Designing a minibinder against a staphylococcal protein

The target is a protein from Staphylococcus, or possibly one domain of it: MKQLKRYIERVLRTMYSHQLSACLVALKGKMHDIDATIRYLQHKKTQLQLLIDRQTIALENKYIDLLDEQHVQCPEKINGREITKMKRDLNEIEYEYAHLERLLNQLNNERNYTQQECDLLLTLRLAY

The starting binder is: SEEDEEDIEEILRLMLLFLPPEDRGEFRRLFRAIVDANGGDSEAILRNLEKLFNAFQARSRRRR

The two are predicted to dock like this:
């Protein structure tokens, strides 16, 4: 199998060198595009984190306000609709954040795989 | 053997990079069929893989 592998590598390097070069250009372009998309999504993720932080504080402050108003009473009923809405809004933002995290993980994996393909072709081209 | 399977997988990875993405699934399946059908006969594997690769290269040229 080592001799078979060396023979095929020689054929690809010598008989298909134009296709090798074209594939390297395409793979580098793909990584460039992936990197641009990653930077964009990381920026959007940072914006969502700041919004989550702000909305979490607003929810905590609202809860504190309700506890102060209901010092000696059962607290659940007086402004439950507003707390429920704030929780729902926060959950929607957190869901979007989790979705961005999944997309970023997928893009990082694809970037790594594309880099491995690039490395294989560079090694093939430089082998004696 | 395990070394032979590693060599076969490396050959497949290299050959796939020289093919359009739309052909890679079919090539992989036929590549594996050739290896499985010919066992440890390296000469038979080489002959059939060259034929397969050349056929896919010719297909790609016709689509251009």
């Amino acid at each position: 199998m080592k001799q078979l592998k060396r023979y095929i590598e020689r054929v690809l390097r010598t008989m298909y060198s134009h296709q090798l070069s074209a594939c390297l250009v395409a793979l580098k372009g793909k990584m460039h595009d992936i990197d641009a998309t990653i930077r964009y999504l990381q920026h959007k993720k940072t914006q969502l984190q700041l919004l989550i932080d702000r909305q979490t504080i607003a929810l905590e402050n609202k809860y504190i306000d309700l506890l102060d108003e209901q010092h000696v009473q059962c607290p659940e009923k007086i402004n439950g609709r507003e707390i429920t809405k704030m929780k729902r809004d926060l959950n929607e933002i957190e869901y979007e954040y989790a979705h961005l995290e999944r997309l970023l993980n997928q893009l990082n994996n694809e970037r790594n795989y594309t880099q491995q393909e690039c490395d294989l072709l560079l090694t093939l081209r430089l082998a004696y | 053997s395990e070394e032979d399977e590693e060599d076969i997988e490396e050959i497949l990875r290299l050959m796939l990079l020289f093919l359009p993405p739309e052909d890679r699934g079919e090539f992989r399946r036929l590549f594996r069929a050739i290896v499985d059908a010919n066992g440890g006969d390296s000469e038979a594997i080489l002959r059939n893989l060259e034929k397969l690769f050349n056929a896919f290269q010719a297909r790609s040229r016709r689509r251009r």

All structures and outcomes here are computed predictions, not measurements.

Trial 1. With S42→L, in binder helix 3, predicted binding is essentially unchanged. Serine only grazes target M1 and L4, whereas leucine rests against M1. This extra nonpolar contact at the tip of the target chain seems to be worth little, and the starting design remains the reference, the best so far.

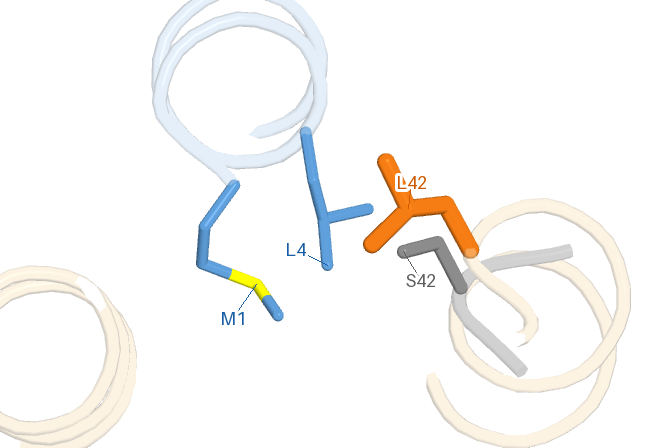
S42→L beside target M1 and L4, with the old side chain gray, the new one orange and target residues blue. These views use one predicted model apiece and draw its polar contacts as dashes; the description keeps to bonds found in a majority of the models.

Trial 2. L17→M, in helix 1, gives a poorer predicted binder and is dropped. Methionine keeps leucine's contacts with target E117 and L121 and also reaches L120. The contacts do not explain the loss, though a more flexible side chain may cost more to hold in place.

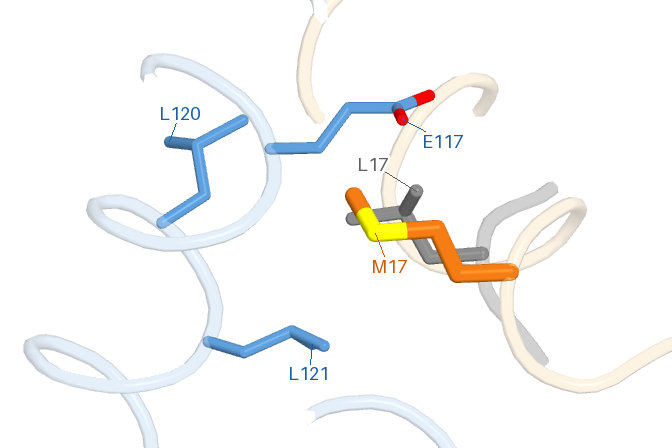
L17→M with target E117, L120 and L121.

Trial 3. Combining E10→D/F53→I/N54→D/Q57→M reduces predicted binding, so the reference stands. In helix 1, D10 preserves the salt bridge to target K5, but the binder shifts and helix 3 changes partners. Position 53 leaves target L12 and Y16 for I8, and position 54 moves its hydrogen bond from Y16 to Y7. M57 lies against target V11, L12 and M15, giving up glutamine's contact with Y16 and hydrogen bond to Q19. Losing this hold on Y16 may matter, but no single mutation can be blamed.

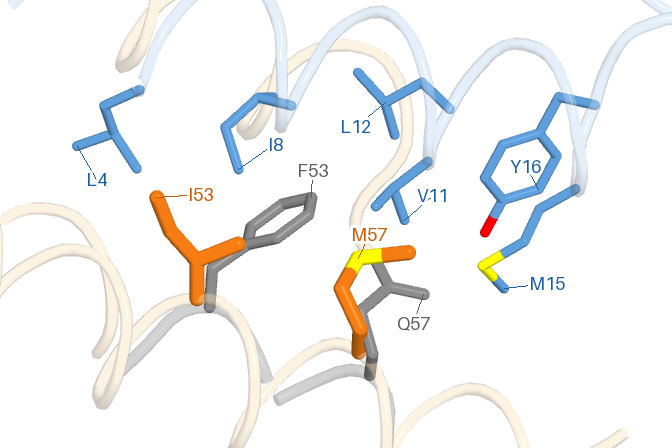
Q57→M and F53→I near target I8, V11, L12, M15 and Y16, with the old binder laid onto the new pose.

Trial 4. Predicted affinity decreases sharply with E10→R, which is rejected. The helix 1 glutamate forms a salt bridge with target K5, while the arginine variant has no reliably placed complex. Reversing the charge probably turns attraction to the lysine into repulsion.

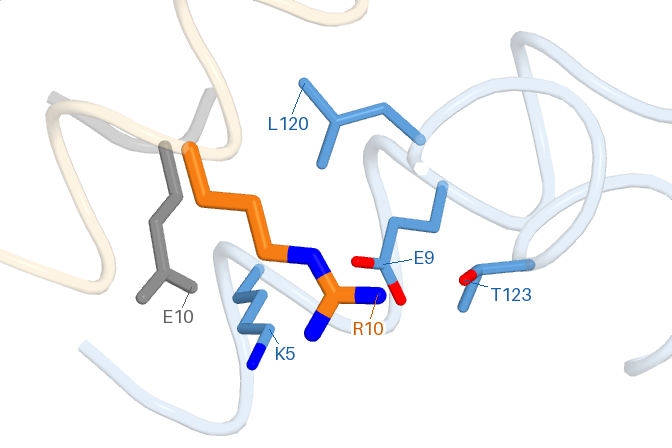
E10→R with target K5, E9, L120 and T123.

Trial 5. D7→L, in helix 1, leaves predicted binding about the same and is not kept. Aspartate touches target M1 and pairs with K2; leucine lies along M1, K2 and K5. Binder E3 takes over the salt bridge to K2, which may be why this charge is dispensable.

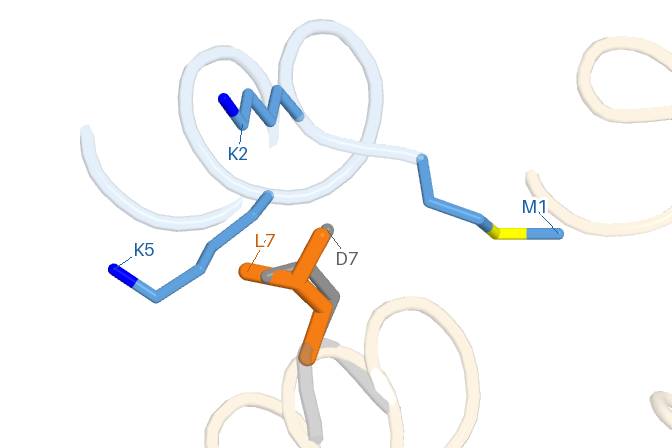
D7→L with target M1, K2 and K5.

Trial 6. L16→A/L17→I/S42→E/L46→A has no clear effect on predicted affinity, and the reference stays. In helix 1, position 16 has no lasting target contact either way, while I17 adds target L120 to E117 and L121. In helix 3, E42 hydrogen-bonds to the backbone of target M1 and L4, but the small A46 loses L4 and I8, retaining only Y7. Gains and losses may be cancelling.

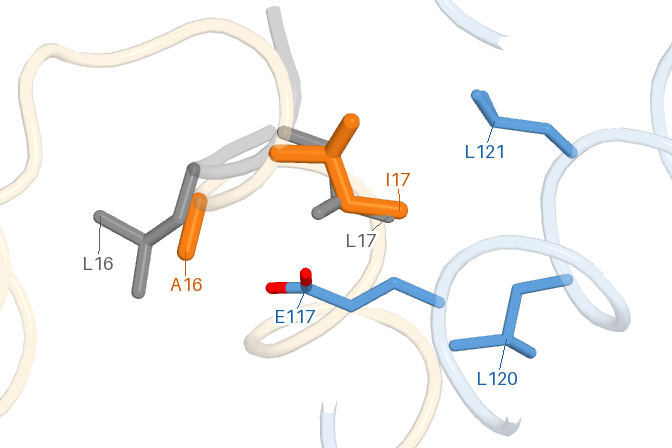
L17→I and L16→A, shown with target E117, L120 and L121.

Trial 7. I11→T/L14→I/M15→E/R24→V is predicted to destabilize the complex severely and is discarded. In the reference's helix 1, I11 sits against target L4, K5 and I8, L14 against E9 and L120, and M15 against I8; R24, in helix 2, makes no steady contact. The variant cannot be positioned with confidence. Placing polar threonine and charged glutamate against a largely hydrophobic patch is a plausible cause, though neither is tested alone.

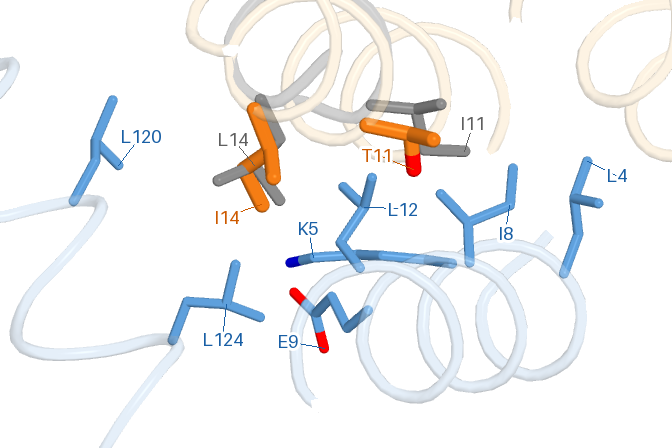
I11→T and L14→I laid onto the reference pose, near target L4, K5, I8, E9 and L120.

Trial 8. On its own, S42→E yields a better predicted binder and becomes the reference. Where serine hardly reached the target, glutamate touches M1 and hydrogen-bonds to its backbone, although binder L46 loses contact with target I8. A carboxylate suits the start of a target helix, where backbone NH groups lack partners. That would explain why glutamate helps where leucine does not, and suggests that the other mutations in trial 6 masked its benefit.

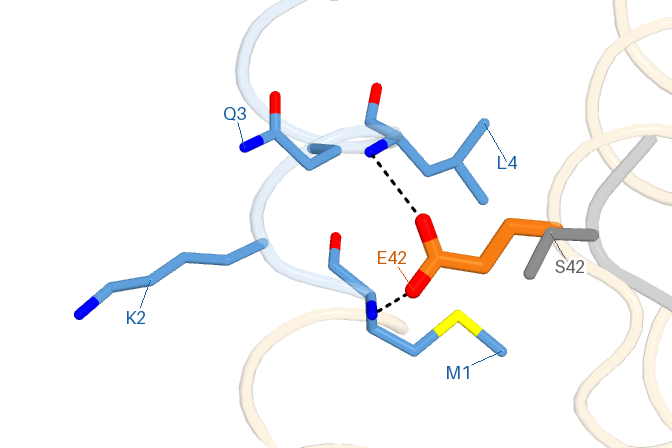
S42→E with target M1, K2, Q3 and L4.

Trial 9. Predicted binding is greatly reduced by E10→I, and the mutation is set aside. In the current reference, E10 touches target L120 and bridges to K5, despite lying near the like charge of target E9. Isoleucine would remove that repulsion, yet no dependable binding arrangement emerges. Since both a neutral and a positive replacement fare badly, the pairing with K5 appears to be what counts.

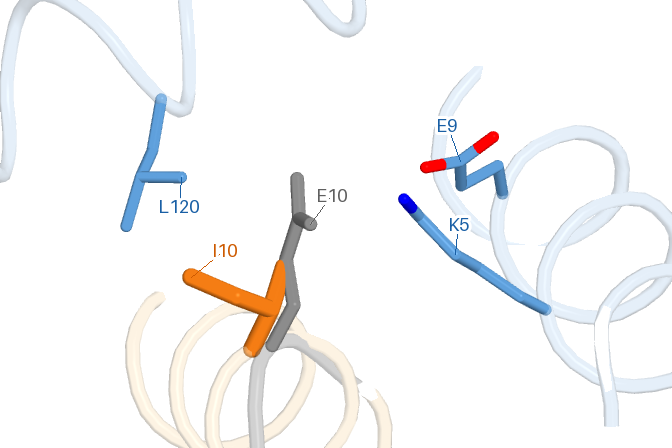
E10→I laid onto the reference pose, with target K5, E9 and L120.

Trial 10. D7→V/I8→W/E42→Y/L46→M makes a much poorer predicted binder and is not carried forward. In the reference, binder D7, I8 and E42 surround target M1, with D7 now pairing with K5, and L46 meets target L4 and Y7. The variant's placement is uncertain. Bulky aromatic rings may crowd M1, and the useful carboxylate at 42 is gone, but these effects cannot be separated.

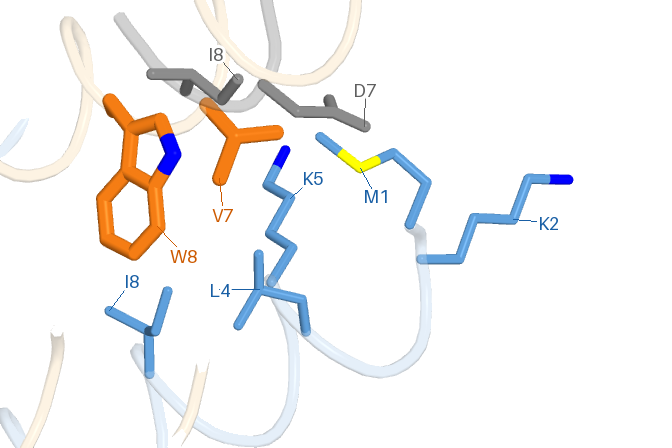
D7→V and I8→W with target M1, K2, L4, K5 and I8.

Trial 11. Predicted affinity holds roughly steady with E50→L, in helix 3, so the reference keeps glutamate. A hydrogen bond to target Y7 gives way to nonpolar contact with the same tyrosine, apparently an even trade. Elsewhere, binder L46 regains target I8, while binder R13 loses a hydrogen bond to target Q116.

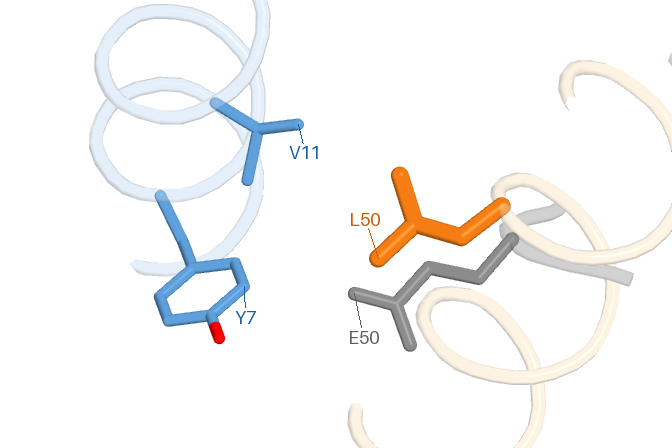
E50→L with target Y7 and V11.

Trial 12. P21→E, in helix 2, leaves predicted binding unchanged and is not adopted. Neither proline nor glutamate makes a persistent contact with the target, consistent with a position outside the interface.

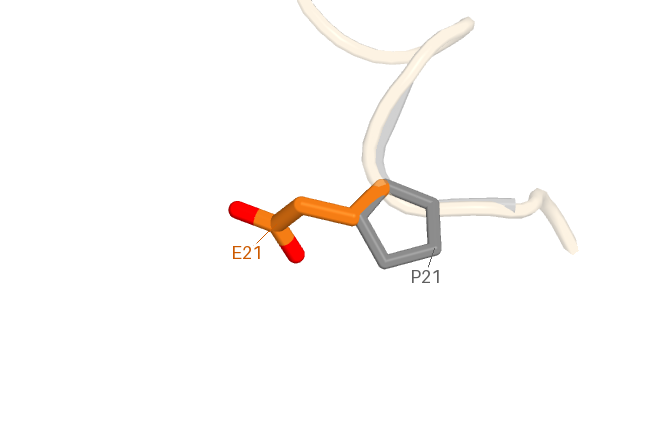
P21→E, with no target residue close enough to be drawn.

Trial 13. R13→I/L17→I/L46→A/E50→L is predicted to stabilize the complex and becomes the reference. In helix 1, R13 hydrogen-bonded to target Q116 and touched L120; isoleucine instead spreads across Y113, Q116, E117 and L120. I17 keeps target E117 but lets go of L121. In helix 3, A46 gives up target L4 and keeps Y7, while L50 covers Y7, I8 and V11, more than it reached in trial 11. Binder F53 also gains target M15, and Q57 moves its hydrogen bond from Q19 to Y16. Broader hydrophobic packing probably helps, perhaps with alanine making room for L50. Only R13→I is new to these trials, but it is not tested alone, so the credit belongs to the set.

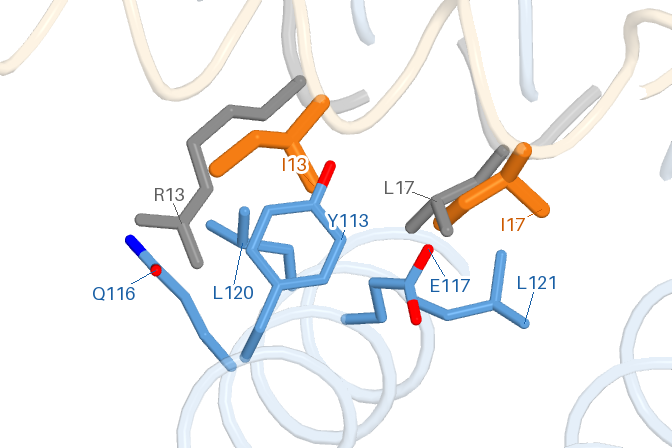
R13→I and L17→I with target Y113, Q116, E117, L120 and L121.

Trial 14. With D4→E/E10→I/M15→Q/L50→W, predicted affinity falls steeply and the reference is retained. The original side chains meet target M1 (from D4), K5 and L120 (from E10), I8 (from M15), and Y7, I8 and V11 (from L50). No trustworthy arrangement is found for the variant. E10→I was very damaging alone and may be enough here, so little can be concluded about the other mutations.

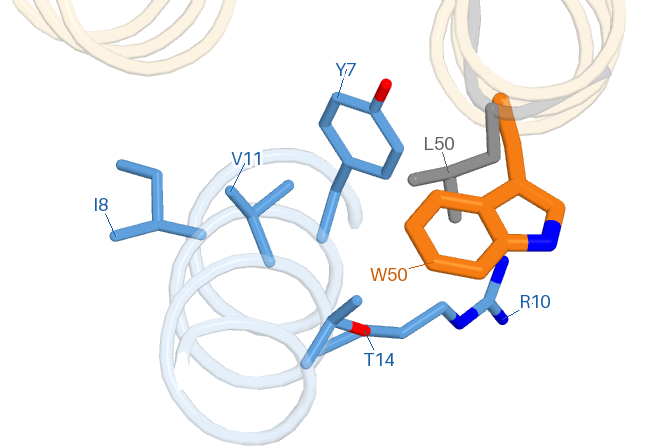
L50→W with target Y7, I8, R10, V11 and T14.

Trial 15. D4→W/F18→L/R28→Q/G40→T strongly reduces predicted binding and is rejected. In helix 1, F18 nestles among target Y16, L20, L121 and L124, whereas leucine meets Q19 and C23 instead, with a backbone hydrogen bond to Q19. Position 4 moves from target M1 to L4, and binder I13 loses Y113, Q116 and E117. Positions 28, in helix 2, and 40, in a loop, lose only faint contacts. Vacating the phenylalanine's hydrophobic site is a likely contributor, though it is not isolated.

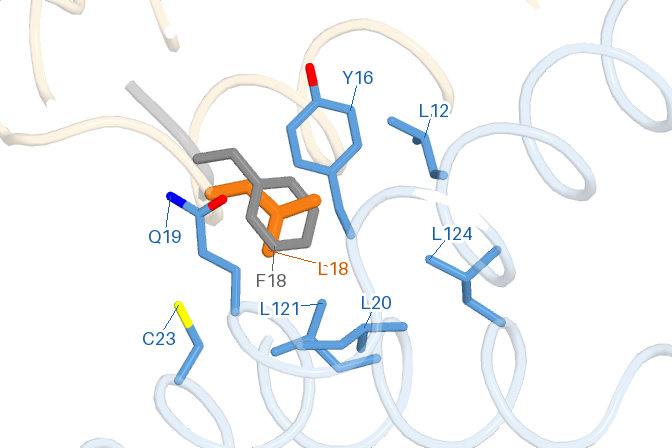
F18→L among target Y16, Q19, L20, C23, L121 and L124.

Trial 16. D4→S/L14→F/I17→T/F18→P, all in helix 1, produces a far poorer predicted binder and is discarded. In the reference, D4 touches target M1, L14 meets L120, I17 meets E117, and F18 occupies its hydrophobic site. The variant has no well-defined placement. Proline both removes the aromatic ring and tends to disrupt helices, though the other mutations may share the blame.

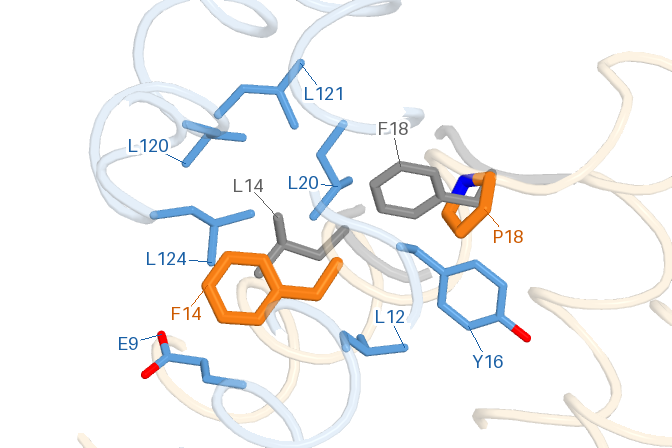
L14→F and F18→P near target E9, L12, Y16, L20, L120, L121 and L124.

The best design comes from trial 13 and carries R13→I/L17→I/S42→E/L46→A/E50→L. It is a far better predicted binder than the start, with a confidently modelled interface. Its sequence is: SEEDEEDIEEILILMLIFLPPEDRGEFRRLFRAIVDANGGDEEAIARNLLKLFNAFQARSRRRR

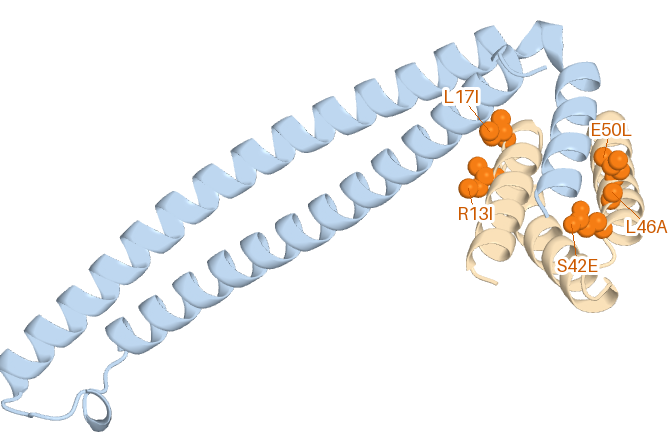
The whole final complex, with the target pale blue, the binder pale orange and side chains that differ from the start as orange spheres.

Against this target, the predictions favor a hydrophobic face on binder helices 1 and 3, anchored by well-placed acidic residues. The clearest evidence is for glutamate at 10, pairing with target K5, and glutamate at 42, hydrogen-bonding to the backbone at the target's N-terminus.

The nonpolar preferences rest mainly on grouped mutations. In helix 1, they favor I11 and M15 against target I8, I13 and L14 against L120, and an aromatic F18 among Y16, L20, L121 and L124. In helix 3, they favor a small A46 alongside L50 over target Y7, I8 and V11, with F53 covering L12, M15 and Y16 and polar Q57 bonding to Y16. Binder positions 7 and 21 each tolerate the replacement tried.

The predictions argue against a positive or nonpolar residue at 10 and against methionine at 17, where leucine or isoleucine serves. More tentatively, they disfavor polar residues at 11 and 15, bulky aromatics around target M1, and loss of the ring at 18.